The target is an NlpC/P60 domain-containing protein from Verrucomicrobiaceae.

Target sequence: MATYHPPVHLNPPPVSTPSVRGKVRLVNGLAIAPSDAPPVVHRAVAAGNRLQKMPYKWGGGHAVLNDNGYDCSGTVSYVLREAGLMKGQMPSRGFFNYGESGEGEWITVWVRDGHVFMIIGGLRLDTGGSTTRTGPRWKTRSRSYKGLVPRHPRGL

Starting binder sequence: SSEEILLDKLDELLAKLDLDEIVSFEVKIKRDEDGEISELGVRYLDKDDDDPYDFKFDANGENII

Computed backbone of the complex, before any changes:
Amino acid sequence: MATYHPPVHLNPPPVSTPSVRGKVRLVNGLAIAPSDAPPVVHRAVAAGNRLQKMPYKWGGGHAVLNDNGYDCSGTVSYVLREAGLMKGQMPSRGFFNYGESGEGEWITVWVRDGHVFMIIGGLRLDTGGSTTRTGPRWKTRSRSYKGLVPRHPRGL
Amino acid sequence: SSEEILLDKLDELLAKLDLDEIVSFEVKIKRDEDGEISELGVRYLDKDDDDPYDFKFDANGENII
Repeated sequence: MATYHPPVHLNPPPVSTPSVRGKVRLVNGLAIAPSDAPPVVHRAVAAGNRLQKMPYKWGGGHAVLNDNGYDCSGTVSYVLREAGLMKGQMPSRGFFNYGESGEGEWITVWVRDGHVFMIIGGLRLDTGGSTTRTGPRWKTRSRSYKGLVPRHPRGL
Repeated sequence: SSEEILLDKLDELLAKLDLDEIVSFEVKIKRDEDGEISELGVRYLDKDDDDPYDFKFDANGENII
């Protein structure tokens, strides 16, 4: 029988930081990786923190890698590049073939046609999942994973 | 031509949509200095989705976001 791994959903109400076992915590708007996280995860978290308060920018993070605003795939590209987990940038469709299929232990990229976001240590970095576009933000509220497929960098 | 390629992309997207489900649909065009369409931005929100579908096609019809 094949082992099925359903997508991780953040459907429960937002939870305080103690419920994340050794995972990334959100404190005063900034993510903090646990001490046992791999160095690459610490770099990804730091990159995500640098994007907080950046606006959403249609096309942001593609032609200009260090931009003044980011779209969904520009956000994911920025974080993965800063962590050393990819080079350059990719549009959303590029992430269908990123890394390995399925959810990662530390980092998962969730992609569909027209949108992509990531989970880092259980914490979501997303330009979407709300009624307004605000730019790349750490999100604790649940969202729908309809149509999204998981990919992860090898070993993470 | 880039215009033909991009209008075909727009037609492809529209053919896939159930317009009764669409809350909003936005199209943006950029032209180069010769007046040719160089980008086609398409963004739409389906009432059952949390996020808009967001595309920006270059002159070759490739989504670059």

All structures here are computed, and every effect on binding is a prediction drawn from them, not a measurement.

The first mutant is D54E. The binder's D54, on its third strand, hydrogen bonds to target Y56 and pairs backbone to backbone with target G114. Predicted binding after D54E is weaker, so the starting design stays the baseline. The mutant has no reliable bound model. Since the charge is unchanged, the extra length of glutamate is the likely problem.

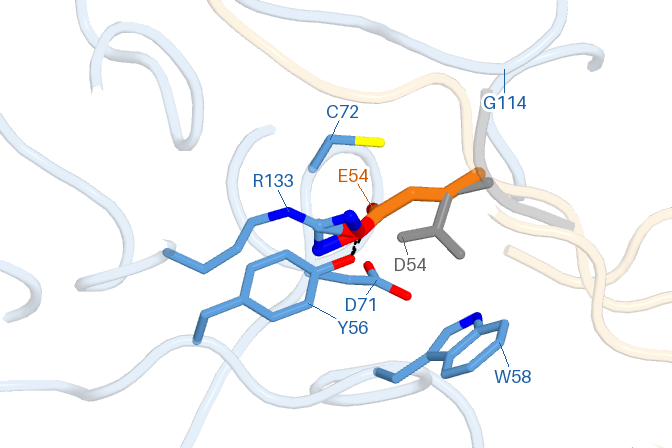
D54E near target Y56, W58 and G114, with the old side chain in gray, the new one in orange and target residues in blue. In every panel, a dashed line is a polar contact in that particular model; only those that persist from model to model count as bonds in the text.

D48L changes a binder loop residue that makes no lasting contact with the target. According to the prediction, this mutant binds about as well as the baseline, and it is not kept. Leucine finds no partner either, although the binder's nearby D50 now rests against target S144. Position 48 seems to contribute little to the interface.

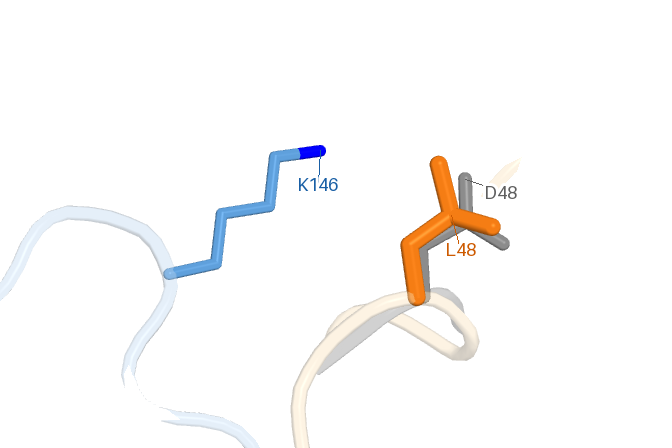
D48L, shown with target K146.

D54Y replaces the binder aspartate that bonds to target Y56 and G114 with an aromatic residue. For this mutant, predicted affinity falls relative to the baseline, which is retained. No binding mode is modelled with confidence. Together with D54E, this suggests that a larger side chain does not fit where the binder's backbone meets the target's.

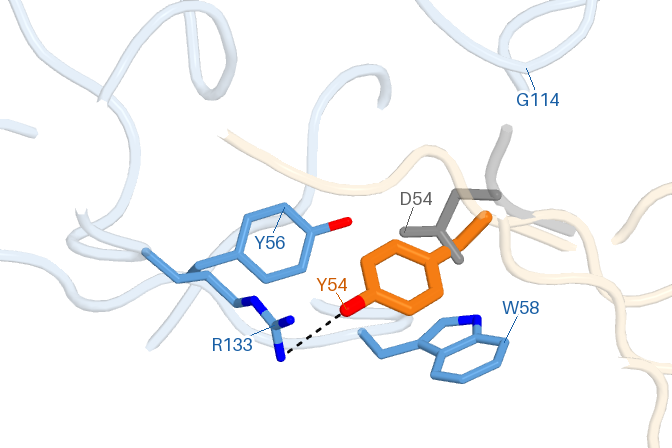
D54Y among target Y56, W58, G114 and R133.

V42R and D51E come together. The binder's V42, on the second strand, only grazes target W58. Its D51, in a loop, forms salt bridges with target R112 and R143, lies against H115 and G128, and sits near the like-charged D126. It also bonds to R112 through its own backbone and to the backbone of G129. With both changes in place, the binder is predicted to underperform the baseline, and neither is kept. Its placement on the target is uncertain, and either change could be responsible.

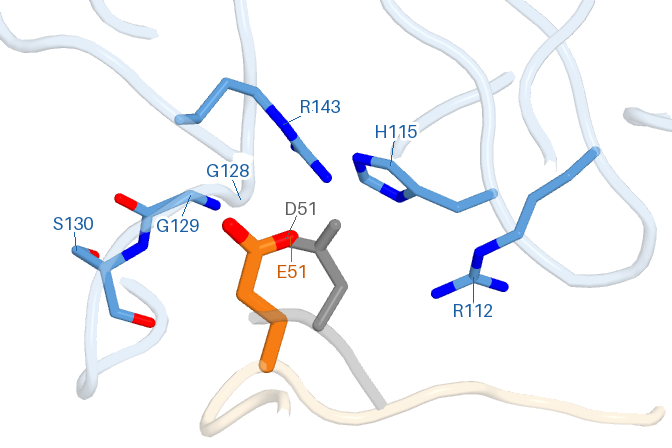
D51E, with the mutant laid onto the earlier design's pose, near target R112, H115, G129 and R143.

E62S changes a binder loop glutamate that forms a salt bridge with target R93. One would expect this mutant to bind about as tightly as the baseline, which stays in place. Serine makes no persistent target contact, so the bridge appears dispensable. Ion pairs on flexible loops often add little because water competes for both charges.

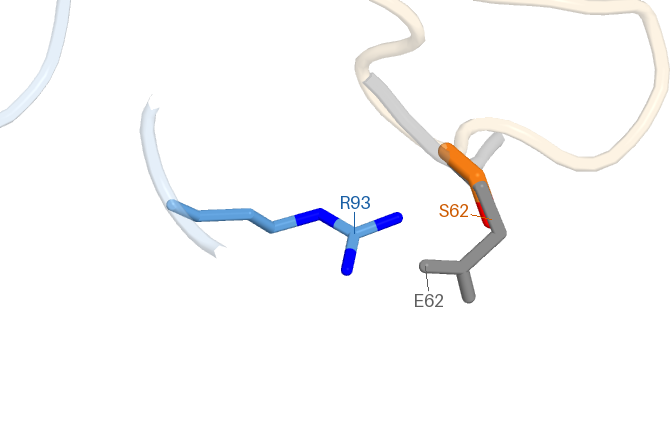
E62S beside target R93.

The next mutant combines F55D and I65S. On the third strand, the binder's F55 lies against target D113 and G114, and its backbone bonds to W58. I65, the binder's last residue, packs against target H62 and D71 while its backbone bonds to S73 and S92. Predicted binding after these changes is weaker, and both are dropped. The model gives no dependable pose. Each change trades a hydrophobic side chain for a small polar one, and F55D may also put a negative charge beside target D113, but the effects cannot be separated.

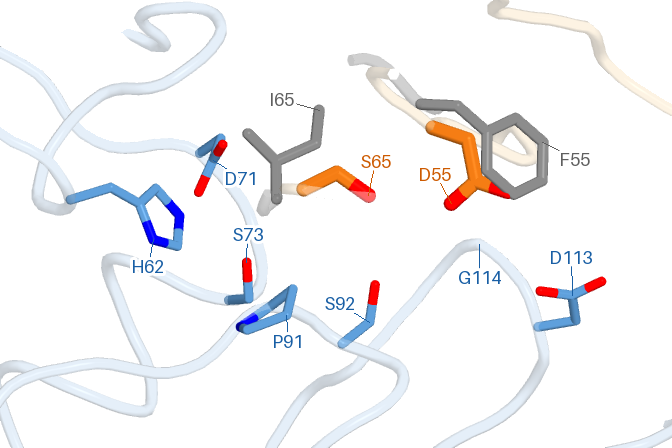
I65S and F55D, with target H62, D71, S92, D113 and G114.

I65T alters only the binder's terminal isoleucine, which rests on target H62 and D71. According to the prediction, it binds worse than the baseline and is set aside. The complex cannot be modelled confidently. Threonine keeps the branched shape but is shorter and more polar, so the site probably needs isoleucine's hydrophobic bulk.

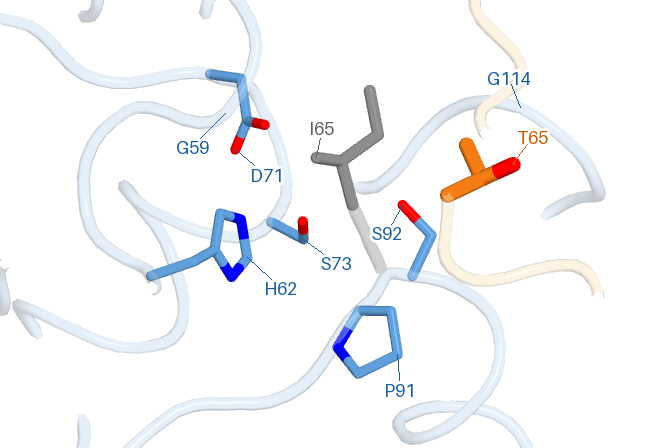
I65T near target H62, D71, S73 and S92.

F55Y and K56L change neighbors on the binder's third strand. F55 lies over target D113 and G114, while K56 packs against target W58 and hydrogen bonds to its backbone. For this mutant, predicted affinity rises, and it becomes the baseline with both changes. Y55 keeps the ring packing and adds a hydrogen bond to target D113, though its backbone bond to W58 is gone. L56 only brushes target W58 and G59, and the binder's D51 loses its contact with target G128. The tyrosine hydroxyl is a plausible source of the gain, but the leucine may contribute too.

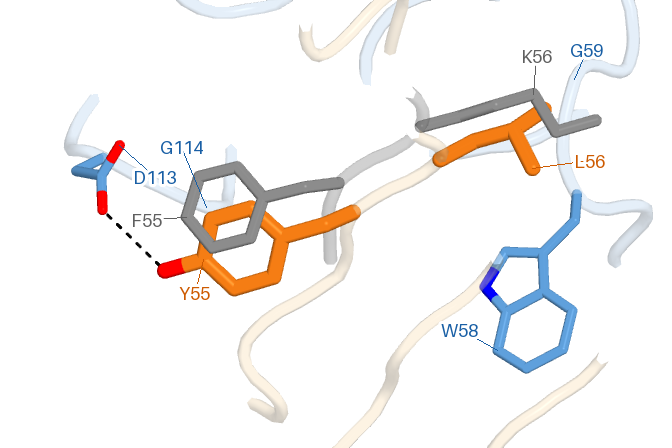
F55Y and K56L, with target W58, G59, D113 and G114.

L56A shortens the binder leucine that lightly touches target W58 and G59. With L56A in place, the binder is predicted to underperform the baseline, so leucine stays. Alanine just reaches W58 and no longer meets G59. The contacts differ too little to explain much; leucine may shield the tryptophan or support the binder's strand better than alanine does.

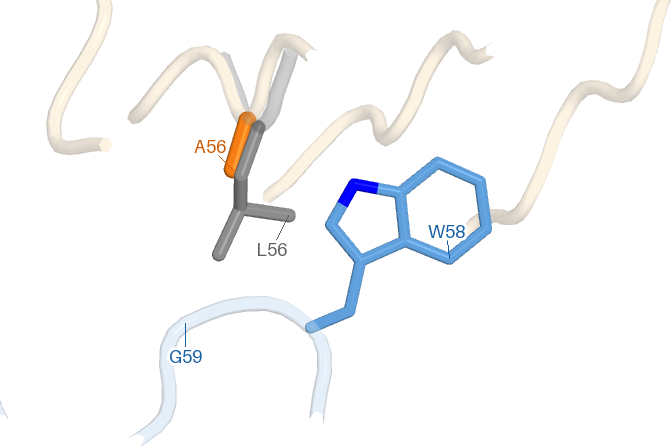
L56A next to target W58 and G59.

Y53E replaces a tyrosine on the binder's third strand that packs against target R112. One would expect this mutant to bind much more weakly than the baseline, and it is discarded. No trustworthy pose emerges. Glutamate might seem a natural partner for arginine, but it gives up the broad packing surface of the ring and may bring a negative charge close to target D113.

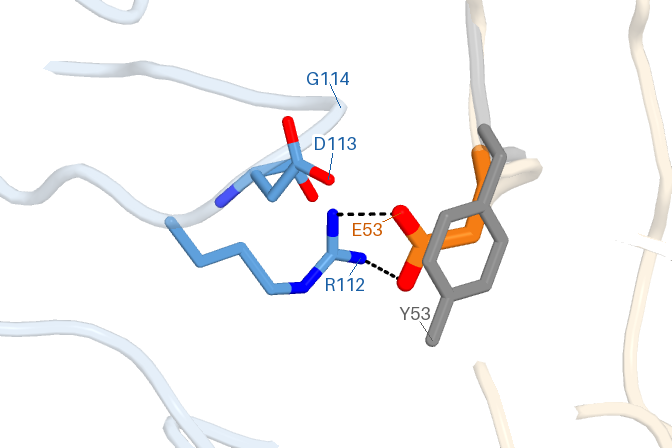
Y53E with target R112, D113 and G114.

Y55F and L56I are made together. The binder's Y55 hydrogen bonds to target D113 and packs on D113 and G114, and its L56 skims target W58 and G59. Predicted binding after this pair is weaker, leaving the baseline unchanged. F55 retains the packing without the hydrogen bond, I56 packs more fully against W58, and the binder's D51 regains contact with target G128. The result fits a useful role for the hydroxyl, though the switch to isoleucine could also carry a cost.

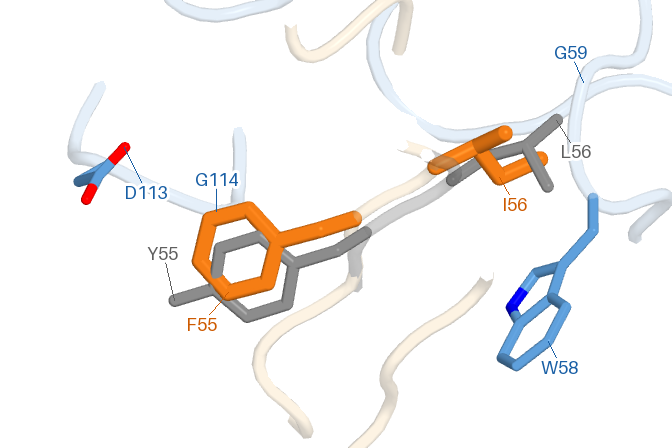
Y55F and L56I, with target W58, G59, D113 and G114.

Y53R puts a positive charge in place of the binder tyrosine lying against target R112. According to the prediction, it binds much like the baseline, and tyrosine is retained. R53 still packs against R112 despite their like charges, and it hydrogen bonds to the backbone of target D113. The binder's D51 also touches target G128 and is no longer close to D126. Arginine's flat end group can stack much as a ring does, which may be why it is tolerated where glutamate is not.

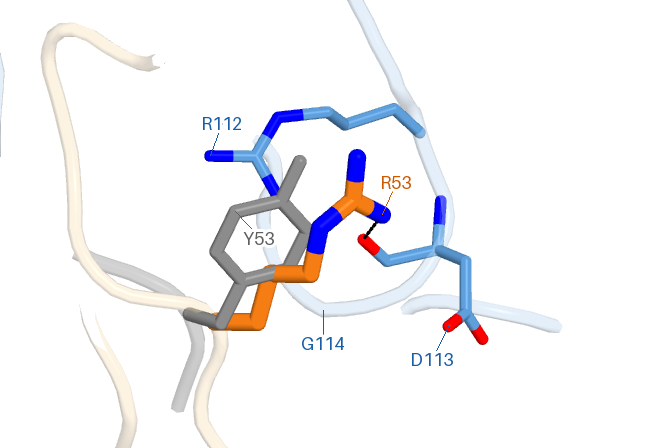
Y53R with target R112, D113 and G114.

I65V trims one carbon from the binder's last side chain, which packs on target H62 and D71 while its backbone pairs with S92. For this mutant, predicted affinity falls, and isoleucine stays. Valine holds on to D71 and the S92 backbone bond but loses H62. As valine is also hydrophobic, this result and I65T together suggest that the side chain must be long enough to reach the histidine.

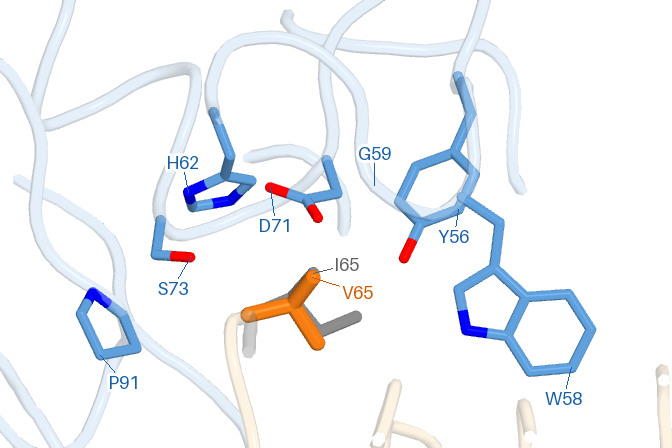
I65V near target H62, D71, S73 and P91.

Another mutant pairs G41W with D54S. The binder's G41, on the second strand, makes only glancing contact with target W58, and its D54 bonds to target Y56 and G114. With these changes in place, the binder is predicted to underperform the baseline, and neither is carried forward. W41 packs against W58, while S54 keeps the G114 backbone pairing and loses the Y56 bond. The new tryptophan may crowd its surroundings, or serine may suit position 54 poorly; the pair does not tell us which.

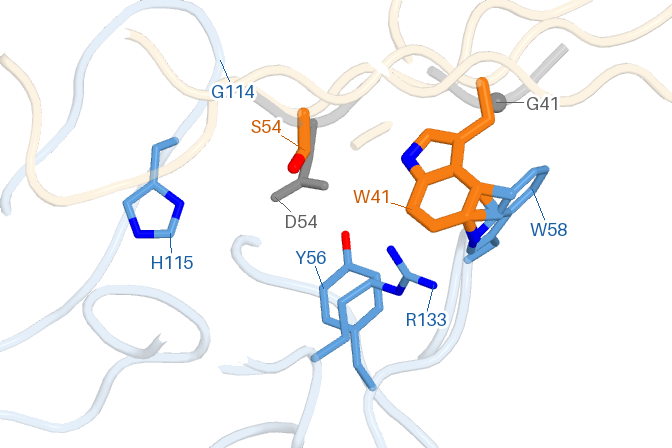
D54S and G41W, with target Y56, W58, G114 and R133.

D51E is now made alone. In the baseline, the binder's D51 forms a salt bridge with target R143, packs on H115 and lies near D126, with hydrogen bonds from its backbone to R112 and to the backbone of G129. One would expect the mutant to bind more weakly, and it is not adopted. E51 bridges both R112 and R143 but loses the backbone bond to R112 and remains close to D126. The longer acid may displace the loop, costing more than the added ion pair returns.

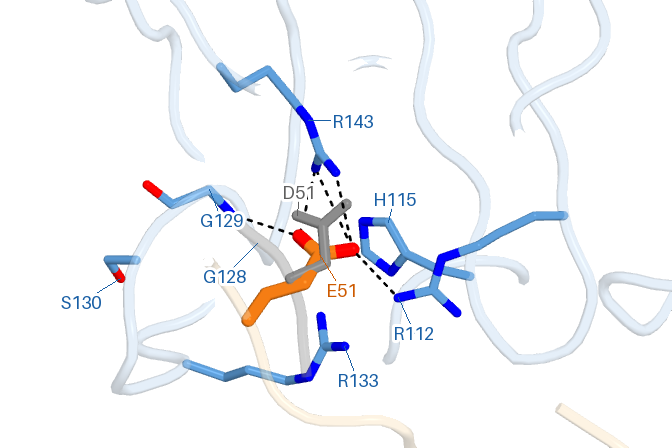
D51E among target R112, H115, G129 and R143.

D50I and L56V change separate parts of the binder. D50, in a loop, packs against target R143 and hydrogen bonds to the backbones of G129 and S144, while L56 lightly contacts target W58 and G59. Predicted binding after these changes is weaker, so the baseline stands. I50 loses its hydrogen bonds and merely grazes target G129, S130 and R143. V56 packs on W58, and the binder's D51 touches target G128. Lost polar anchoring at position 50 is a reasonable explanation, but the valine may share the blame.

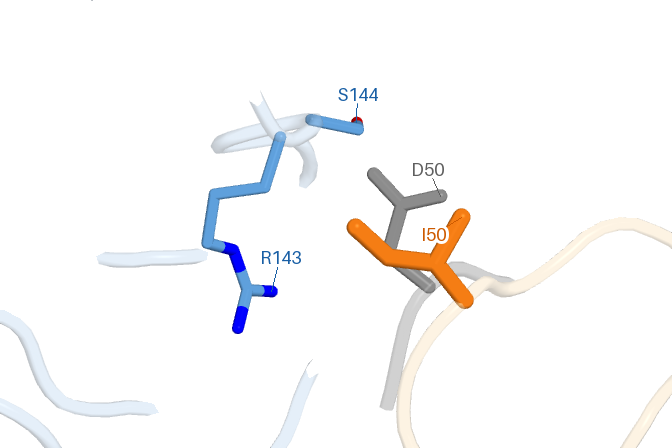
D50I beside target R143 and S144.

D51S replaces the binder aspartate that bridges to target R143, rests on H115 and sits near D126. According to the prediction, this mutant binds far better than the baseline and takes its place. S51 hydrogen bonds to both H115 and R143, keeping the H115 packing and the backbone bond to R112, while the salt bridge and the G129 bond disappear. A small, neutral hydroxyl probably fits this polar site better than either acid, and it avoids repulsion from target D126.

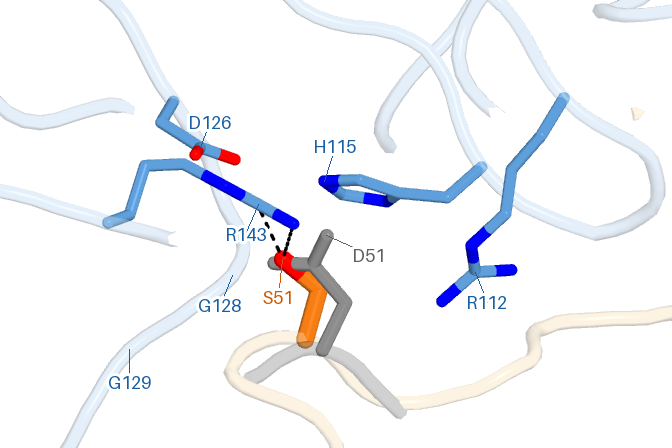
D51S among target R112, H115, D126 and R143.

D54A shortens the binder aspartate that packs against and hydrogen bonds to target Y56 and pairs with the G114 backbone. For this mutant, predicted affinity rises, and the change joins the baseline. A54 keeps only the backbone pairing, while the binder's R43 now packs against Y56. The aspartate's hydrogen bond may not have repaid the cost of confining a charge here. A tight space would account for both the gain with alanine and the losses with glutamate and tyrosine.

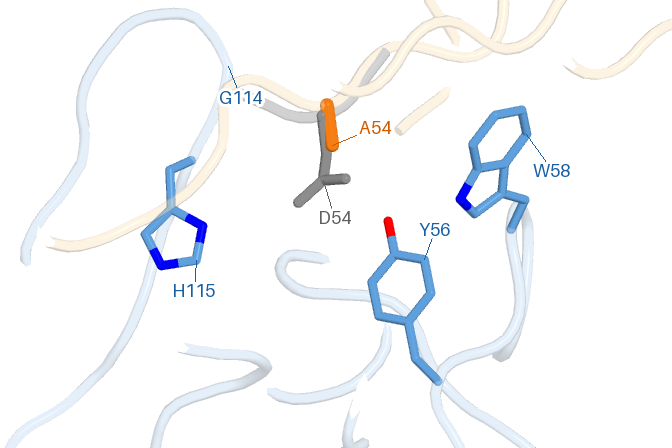
D54A with target Y56, W58, G114 and H115.

K28R changes a lysine on the binder's first strand that lies against target W58. With K28R in place, the binder is predicted to roughly match the baseline, so lysine is kept. Arginine packs on W58 as well, while the binder's E26 loses its own contact with that ring. Either long, positive side chain seems able to cover the tryptophan.

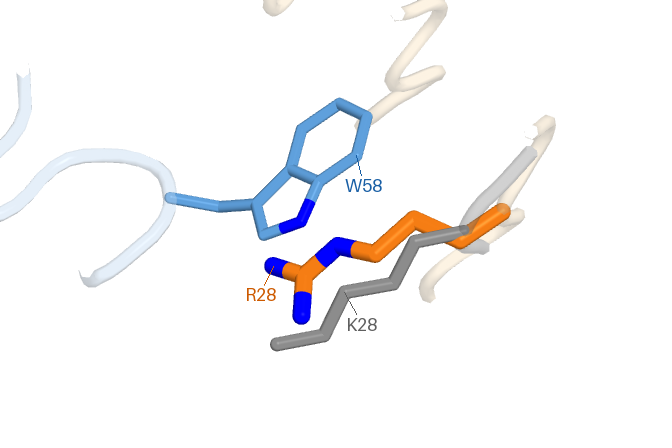
K28R against target W58.

The best design overall carries D51S, D54A, F55Y and K56L. It is predicted to bind far better than the starting design, and its interface is modelled with confidence.

Final binder sequence: SSEEILLDKLDELLAKLDLDEIVSFEVKIKRDEDGEISELGVRYLDKDDDSPYAYLFDANGENII

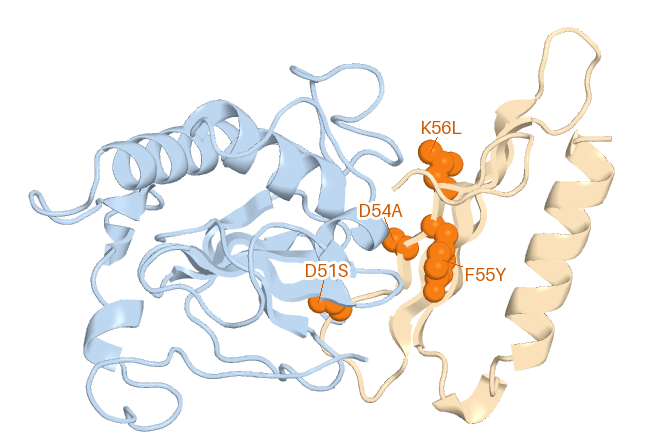
The final complex, with the target in pale blue, the binder in pale orange and side chains that differ from the start as orange spheres.

Against this target, the predictions favor a binder whose third strand and preceding loop fit closely along target R112 to H115. Binder position 51 does best with a small, neutral serine that bonds to target H115 and R143, and position 54 with alanine, which preserves the backbone pairing with G114. Position 53 takes tyrosine or arginine against target R112. Tyrosine at 55, bonding to target D113, is favored together with leucine at 56. Aspartate at 50 is worth keeping for its bond to target S144, though it is never changed alone.

Elsewhere, the final model has the binder's E26, K28 and R43 covering target W58, and the predictions favor a full-length isoleucine at 65 to reach target H62 and D71. Binder positions 48 and 62 tolerate the changes tried, and 28 accepts lysine or arginine. The predictions argue against acids at 51, glutamate at 53, large side chains at 54, alanine at 56, and shorter or more polar residues at 65. They also give no reason to count on an added salt bridge or extra packing on target W58, since mutants that gain these can still be predicted to bind more weakly.